# Designing an antibody against a bacterial demethylase

The target is a bacterial demethylase, or possibly one domain of it.

Target sequence: MIEKFKTKVGWTVYKIPAIKTTLWGGFGICDHCNSSTDFGYLIPVLNHYCCEKCFRDWEKTARFYPEDLEVENKRIKYYENILNIIEKRGKE

The site combines a long loop, roughly residues 18 to 36, with a short stretch at 46 to 48 and a helical surface from 75 to 90. The binder is an antibody Fv with a heavy chain (HC) and a light chain (LC), each numbered sequentially. Binder residues carry their chain label, and unlabelled residues belong to the target.

Starting design: VH: QVQLVQSGAEVKKPGSSVKVSCEASGVNFRDSAFSWVRQAPGQGLEWMGGIVVYYELTNYAQKFQGRVTITADGLTSTVYMELSRLRSEDTAVYFCARILHDLKTGKIAIDIWGQGTMVTVSA VL: DIQMTQSPSSLSASVGDRVTITCRASQSIPRRLNWYQQKPGKAPSLLIFSASKLESGVPSRFSGSGSGTDFTLTISSLQPEDFATYYCQQYGPGLYTFGQGTKVEIK

Computed backbone of the complex, before any changes:
Amino acid sequence: MIEKFKTKVGWTVYKIPAIKTTLWGGFGICDHCNSSTDFGYLIPVLNHYCCEKCFRDWEKTARFYPEDLEVENKRIKYYENILNIIEKRGKE
Amino acid sequence: QVQLVQSGAEVKKPGSSVKVSCEASGVNFRDSAFSWVRQAPGQGLEWMGGIVVYYELTNYAQKFQGRVTITADGLTSTVYMELSRLRSEDTAVYFCARILHDLKTGKIAIDIWGQGTMVTVSA
Amino acid sequence: DIQMTQSPSSLSASVGDRVTITCRASQSIPRRLNWYQQKPGKAPSLLIFSASKLESGVPSRFSGSGSGTDFTLTISSLQPEDFATYYCQQYGPGLYTFGQGTKVEIK
């Protein structure tokens, strides 16, 4: 199940199981450490998919930069379209 | 032994369209993703777009958006690329290629390439 | 779309030389970067994936490194079969971009 939430400092994140996105190029492999992961965290503002450890490490030091909101919003729009298609096919 | 076999060379006039086929064998087609990459004579590689077969999910490079269509036919295990409104600048070799997504090794890459299809656009 | 710029566009080298090719992304990317080798008249072949991991069957004289915007392919001791054109390629979910290529020629 794909979970959408905001971090403490306000960034949008999606928790995405690897099995739902394995065929769509890039999910299931951490962009920070290259480890395989069953669940990962898609962070639109960074354009990263991270394992839990790398996500928690980033979250500890993450700061909010209002100037990056436009980039985040553009990426949210892009990813939401793709994630909606994946969720539809997953229900079939 | 995965193979991608493409259709033959084509000569086209400006303003027309071309549709290149790429038949895949030795792979679970439904669980596969494919790219189309072109190379003009003496030039570098240019990614045109790709398709994830299971989801029928396509994405195209901005340069080709509106002119390229990538489709897949599961019955024949064949991927197609159609490029419309051809110009002389579209003269190139067009490659289909399989995108591998291997969670065990962490590999996401184009690992298998077709032999290429020469498309010549001339008046 | 992310732009990938390789440097140099071409270089001349002798057998045994250490060769370094760089690839710069127009914005920071994760280590979602591959390197390909292409010989004349052939389709490209994968050398390096995930910035630094060697594809099976690729000689250990090839190595990759980098993160963020700057990535490097190194050939520690150039061999006759290594004269080719090399491409970096970034990948994100559903979107791929190649660098313009670096031609490695015999000096």

All structures and binding effects here are computed rather than measured. Each candidate is built from, and compared with, the best design so far, called the working design.

## Candidate 1

Q: Is HC G106I + LC G94K a predicted gain or loss for binding?

A: Seemingly a loss. Both mutations replace flexible glycines, in CDR-H3 and CDR-L3. Neither the start nor this candidate settles into a reliable pose, so contacts cannot explain the result. The start remains the working design.

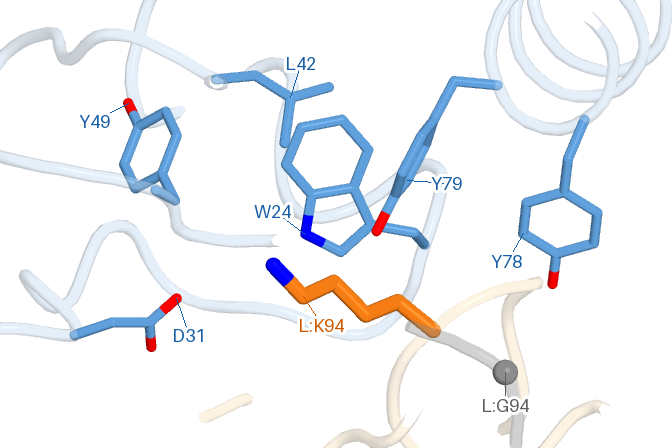
LC G94K near target W24, D31, Y78 and Y79, with the old side chain gray, the new one orange and target residues blue, as in every close-up. The close-ups each come from a single predicted structure, whose polar contacts are dashed; a bond that most other predictions lack is treated as absent in the text.

## Candidate 2

Q: Is LC P30Y something I'd regret ordering?

A: No, predicted binding improves greatly, and the mutation is kept. A well-defined pose appears, in which the CDR-L1 tyrosine rests against D31 and H48 and hydrogen-bonds to the L46 backbone. Its ring and hydroxyl probably supply an anchor that proline cannot.

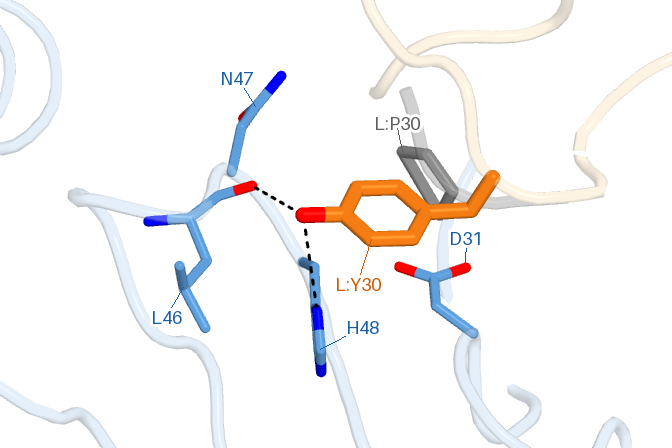
LC P30Y with target D31, L46, N47 and H48.

## Candidate 3

Q: Would you expect HC Y55F + LC S50G + LC Y91F to help engage the target?

A: No, it should hinder engagement, so all three are dropped. In CDR-H2, HC F55 keeps I86 and R89 but loses L23. LC G50 gains a backbone hydrogen bond to N34, and LC F91 shifts from G26 to G25. LC Y96 loses its packing and hydrogen bond with G25. The losses may outweigh the new bond, but no single mutation can be blamed.

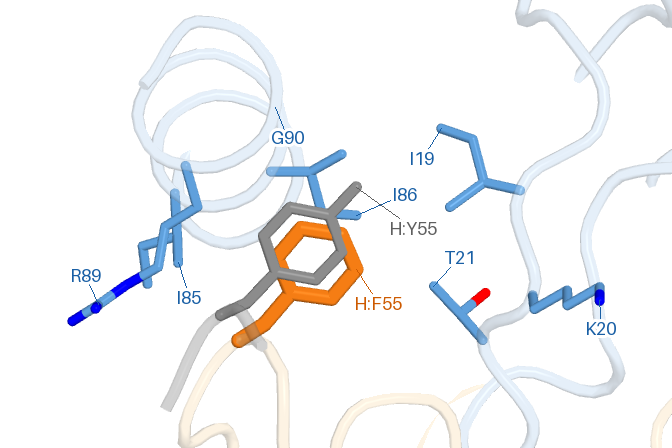
HC Y55F with target K20, I86, R89 and their neighbors.

## Candidate 4

Q: Does HC G106K + LC K53R retain less predicted affinity than the working design?

A: No, it holds more, and both mutations stay. Where glycine only grazed I29, HC K106 lies against it and hydrogen-bonds to the N34 backbone. LC R53 in CDR-L2 brushes N34, as the lysine did. Elsewhere, HC Y55 bonds to the K20 backbone, HC N59 meets W24 and HC I108 meets I29, while LC Y96 leaves G25. The long HC lysine is a plausible contributor, though it is not tested alone.

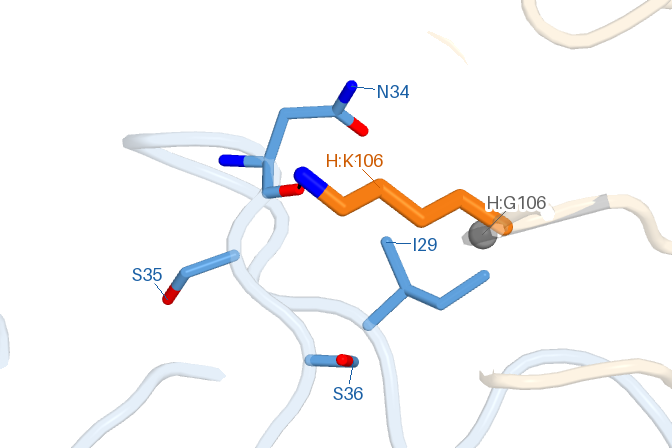
HC G106K with target I29, N34, S35 and S36.

## Candidate 5

Q: Is HC I108T + LC Q27E + LC Y91H modelled as a tighter or a looser binder?

A: Tighter, and all three carry forward. LC E27 in CDR-L1 turns a hydrogen bond with R75 into a salt bridge. The smaller HC T108 trades G26 and I29 for G25, and LC H91 gives up G26. HC H101 and HC L103 now cover I29, and LC Y30 reaches L46. Charge pairing and a reseated CDR-H3 could both help.

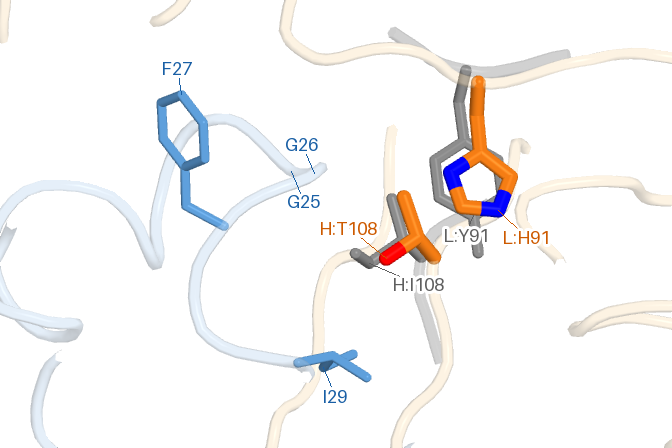
HC I108T + LC Y91H with target G25, G26, F27 and I29.

## Candidate 6

Q: In your view, is LC Y30F a gain or a loss for predicted binding?

A: Seemingly a loss, so tyrosine stays. Phenylalanine still packs against D31, L46 and H48, but has no hydroxyl to bond with the L46 backbone. This lone mutation suggests that the bond matters in addition to the ring.

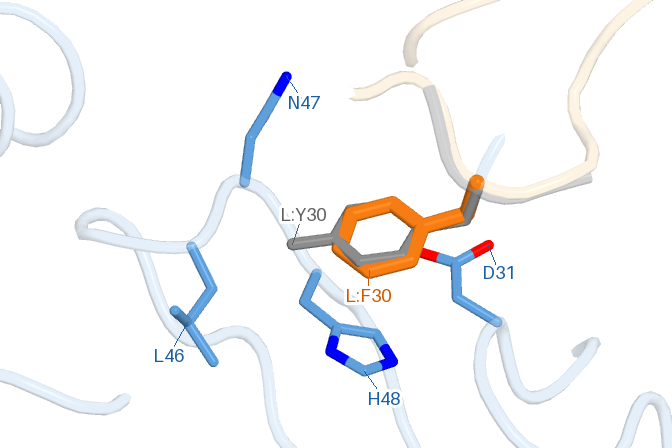
LC Y30F with target D31, L46, N47 and H48.

## Candidate 7

Q: Would I regret ordering HC E56I?

A: Not really; computed binding is about unchanged, and the mutation is not kept. This CDR-H2 position swaps a salt bridge with R89 for packing against it, while HC Y55 gains L23. Arginine offers both a charged tip and a nonpolar stem, which may let either side chain serve.

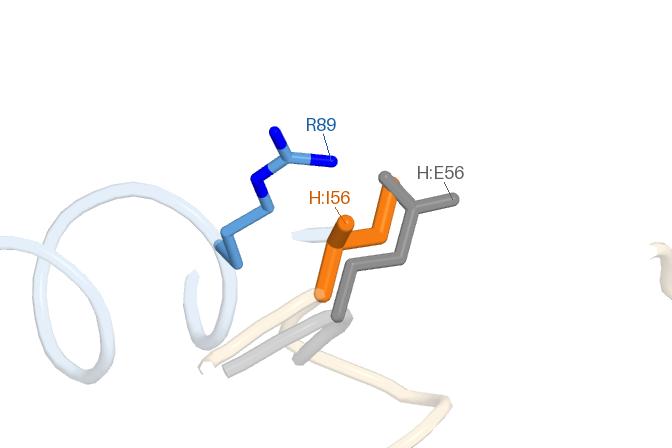
HC E56I with target R89.

## Candidate 8

Q: Should HC D31N + HC L103H + LC Y30F help the binder engage?

A: No, engagement is predicted to suffer badly, and none is retained. HC 31 in CDR-H1 skims L23 either way. HC H103 keeps G28 and its backbone bond to S36 but loses T22 and I29, and LC F30 loses L46 altogether. HC T108 leaves G25, although HC K106 gains contacts with N34 and S35. LC Y30F is already unfavorable alone, and replacing a nonpolar leucine probably adds to the cost.

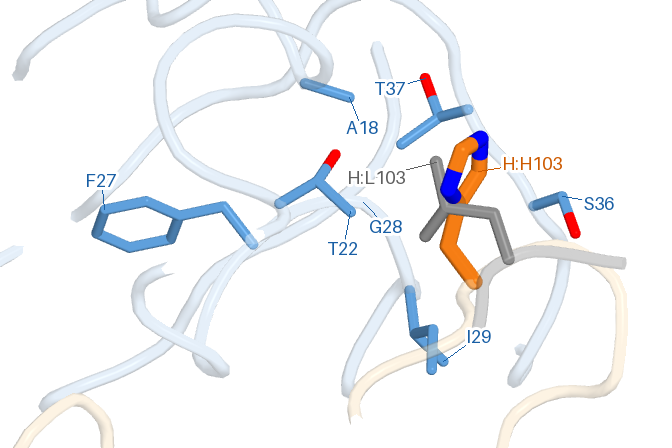
HC L103H with target T22, G28, I29, S36 and their neighbors.

## Candidate 9

Q: Does HC K106Y retain less modelled affinity than the working design?

A: Yes, far less, so lysine stays. In the working design, the lysine only lightly touches I29 and residues 34 to 36. Tyrosine presses against S35 and S36, but HC L103 loses its backbone bond to S36 and HC T108 loses G25. The rigid ring may unseat the rest of CDR-H3.

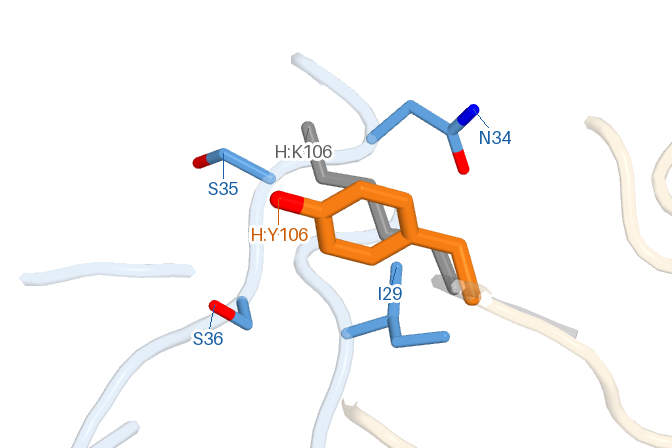
HC K106Y with target I29, N34, S35 and S36.

## Candidate 10

Q: Is HC L103Y + LC R32T predicted to bind more tightly or more loosely?

A: Much more loosely, and the pair is discarded. No reliable pose remains. HC L103 had packed against T22, G28 and I29 and bonded to S36. LC R32 in CDR-L1 had formed a salt bridge with D31 and a hydrogen bond to the N47 backbone. Threonine cannot supply that charge, and tyrosine may crowd the loop, but their effects cannot be separated.

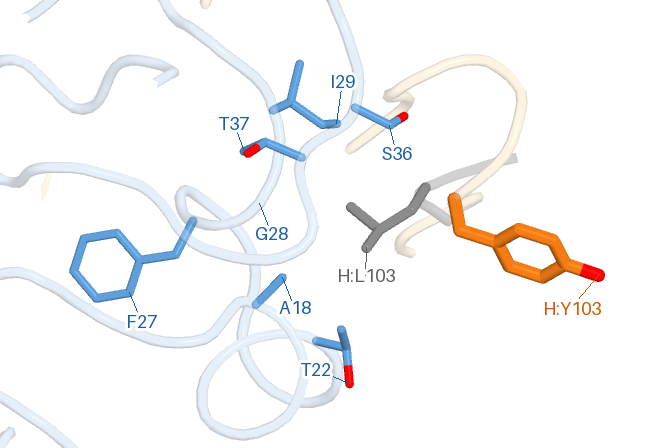
HC L103Y laid onto the earlier design's pose, with target T22, G28, I29, S36 and their neighbors.

## Candidate 11

Q: Does HC Y55W + LC P93I count as a predicted gain or loss?

A: Seemingly neither; it is a wash, and the working design stands. HC W55 keeps I86 and R89, adds G90, and exchanges a bond to the K20 backbone for one from its own backbone to R89. In CDR-L3, LC I93 reproduces proline's packing on G26, F27 and Y79 and its backbone bond to Y78. HC H101 gains G26 while LC Y30 loses L46. Both substitutes seem to fill the old roles.

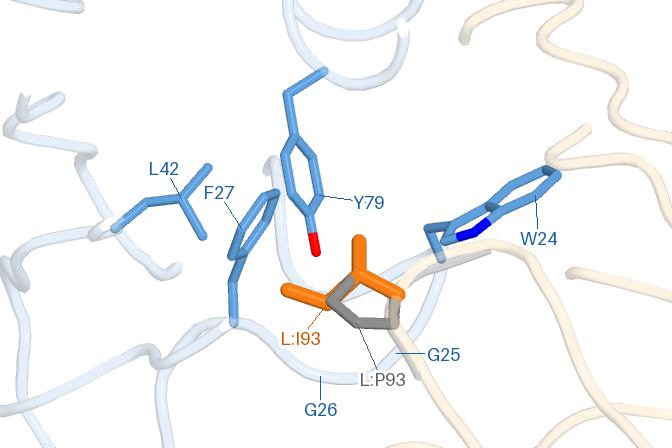
LC P93I with target G26, F27, Y79 and their neighbors.

## Candidate 12

Q: Is LC G92Q an order I'd regret?

A: No, it improves predicted binding and joins the working design. Glycine made no lasting contact, whereas glutamine lightly touches W24, N47, Y78 and Y79. LC L95 now packs against Y78, and HC H101 against G26. With such faint direct contacts, the benefit may come from steadying CDR-L3.

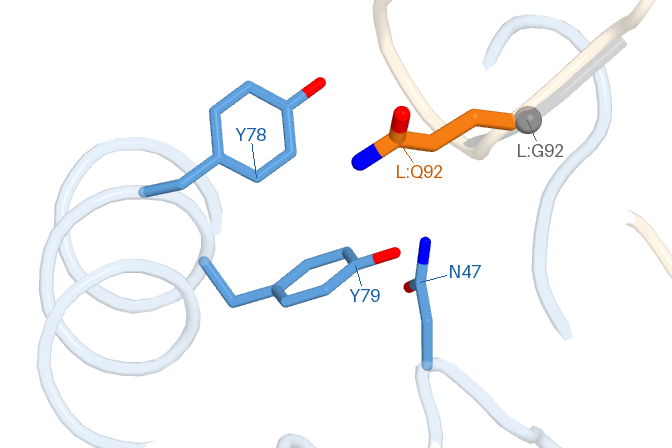
LC G92Q with target N47, Y78 and Y79.

## Candidate 13

Q: Would you expect HC V52L to aid engagement?

A: No, predicted engagement seems unaffected, and valine stays. The longer CDR-H2 side chain keeps W24 and adds T21, T22 and L23, but LC R31 loses its bond to the H32 backbone. The changes may cancel out.

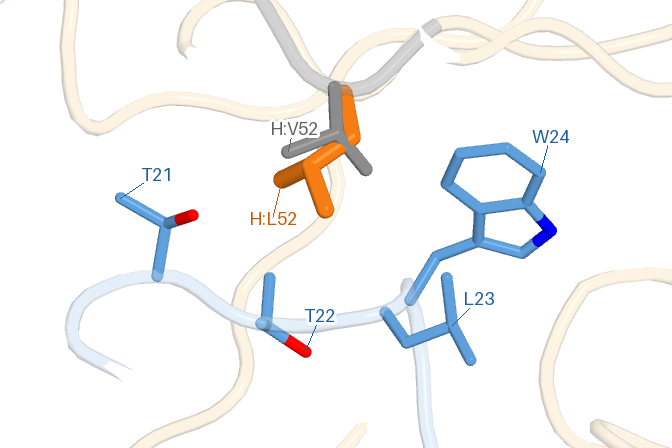
HC V52L with target T21, T22, L23 and W24.

## Candidate 14

Q: Does HC T58M hold less computed affinity than the working design?

A: No, it holds about the same and is not adopted. Threonine has no stable target contact, and methionine merely brushes W24. This CDR-H2 position appears peripheral.

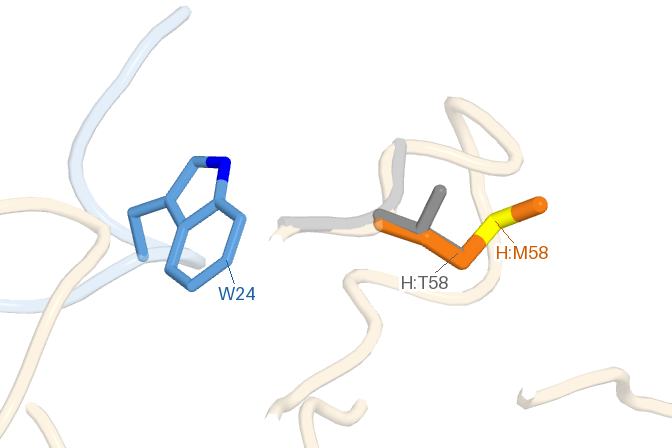
HC T58M with target W24.

## Candidate 15

Q: Is HC H101Y + HC K106E a tighter or a looser binder in the model?

A: Far looser, so both are rejected. HC H101 packed against G25, G26 and I29 and bonded to the F27 backbone. Tyrosine keeps G25 but shifts to T21 and T22, bonding to the G28 backbone instead. HC E106 leaves N34 for I29 and hydrogen bonds with S36, while HC L103 loses I29. The larger ring, the reversed charge or both may disturb the fit of CDR-H3.

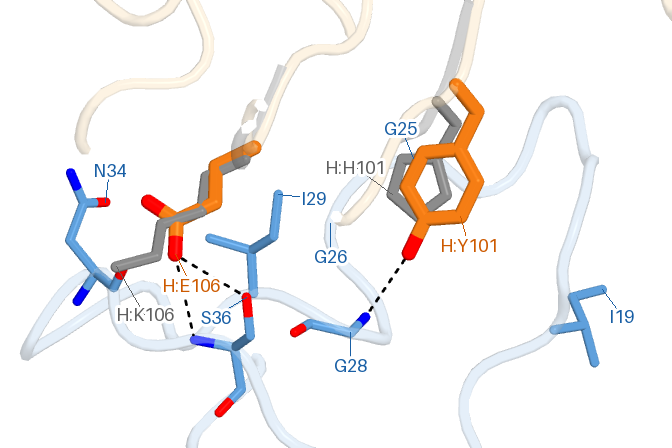
HC H101Y + HC K106E with target G25, G26, G28, I29, N34 and S36.

## Candidate 16

Q: Would you call HC Y55H a gain or a loss for predicted binding?

A: Seemingly a large loss, and tyrosine stays. Histidine still contacts I86 and R89, but its backbone no longer bonds to R89. HC K106 also loses N34, and LC L95 loses Y78. A smaller, more polar ring probably suits this helical patch less well than tyrosine or tryptophan.

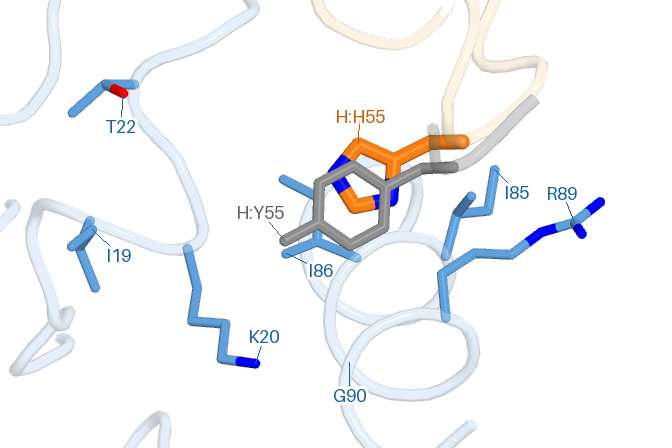
HC Y55H with target K20, I86, R89 and their neighbors.

## Candidate 17

Q: Might I regret ordering LC R31K + LC Q92G?

A: Probably; predicted binding gets worse, and neither is kept. In CDR-L1, lysine fails to reproduce arginine's bond to the H32 backbone. Glycine gives up glutamine's light contacts, and LC L95 leaves Y78. Undoing the earlier gain at LC 92 could explain the result by itself.

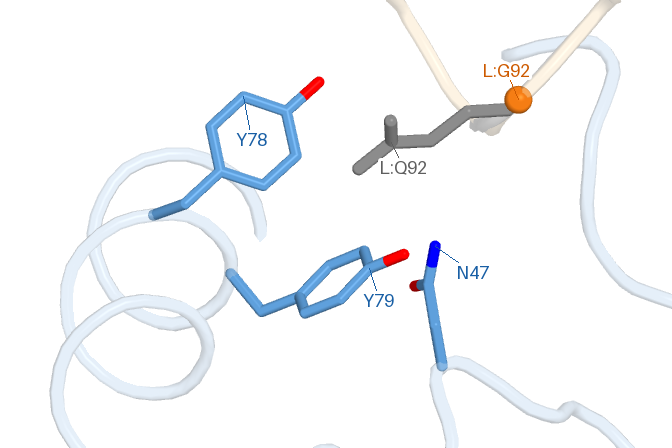
LC Q92G with target N47, Y78 and Y79.

## Candidate 18

Q: Should HC I51V help engage the target?

A: No, modelled engagement is essentially unaffected, and isoleucine stays. It makes no persistent contact from CDR-H2, and valine only grazes W24, so the missing methyl group seems to matter little.

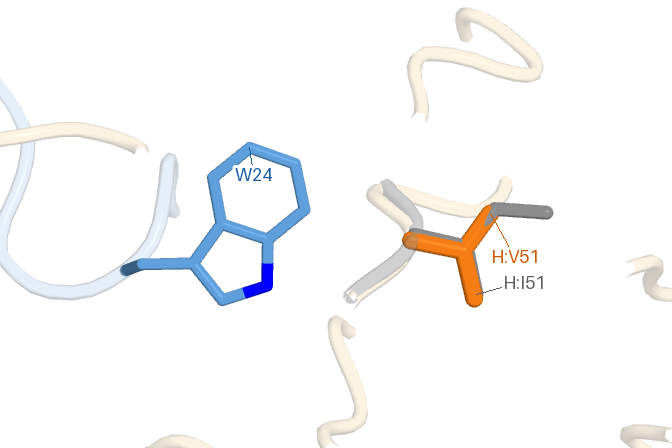
HC I51V with target W24.

## The resulting design

The best design is candidate 12, which has a confidently modelled interface and is predicted to bind far better than the start. It carries HC G106K + HC I108T + LC Q27E + LC P30Y + LC K53R + LC Y91H + LC G92Q.

Final design: VH: QVQLVQSGAEVKKPGSSVKVSCEASGVNFRDSAFSWVRQAPGQGLEWMGGIVVYYELTNYAQKFQGRVTITADGLTSTVYMELSRLRSEDTAVYFCARILHDLKTKKTAIDIWGQGTMVTVSA VL: DIQMTQSPSSLSASVGDRVTITCRASESIYRRLNWYQQKPGKAPSLLIFSASRLESGVPSRFSGSGSGTDFTLTISSLQPEDFATYYCQQHQPGLYTFGQGTKVEIK

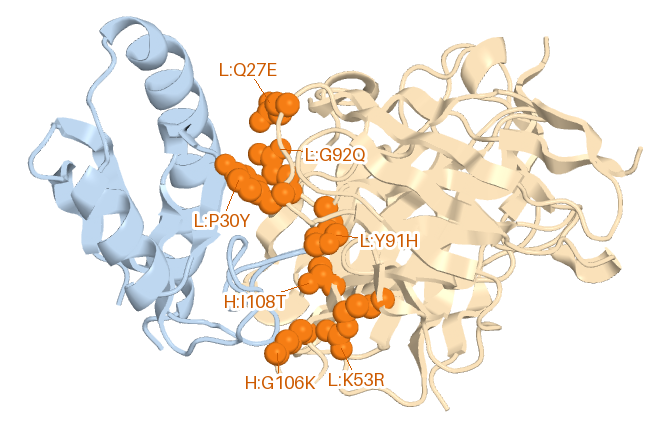
The final complex, with the target pale blue, the binder pale orange and side chains that differ from the start as orange spheres.

## What this target wants

On the light chain, the predictions favor tyrosine at LC 30, with its ring against D31 and H48 and its hydroxyl on the L46 backbone. Beside it, LC R32 pairs with D31 and LC E27 with R75, though neither is tested alone. Glutamine is preferred to glycine at LC 92, while LC P93 and LC L95 contact the Y78 region.

Along the target's loop, they favor histidine at HC 101, leucine at HC 103 and a flexible lysine at HC 106. On the helical side, they favor a large aromatic at HC 55 against I86 and R89, with nonpolar HC V52 and HC L57 covering W24. HC 51, 52, 56 and 58 tolerate the substitutions tried.

The clearest things to avoid are phenylalanine at LC 30, histidine at HC 55 and tyrosine at HC 106. Larger rings at HC 101 or 103 are also suspect, though they appear only in combinations. Extra contacts do not guarantee a predicted gain, especially when neighboring residues lose theirs.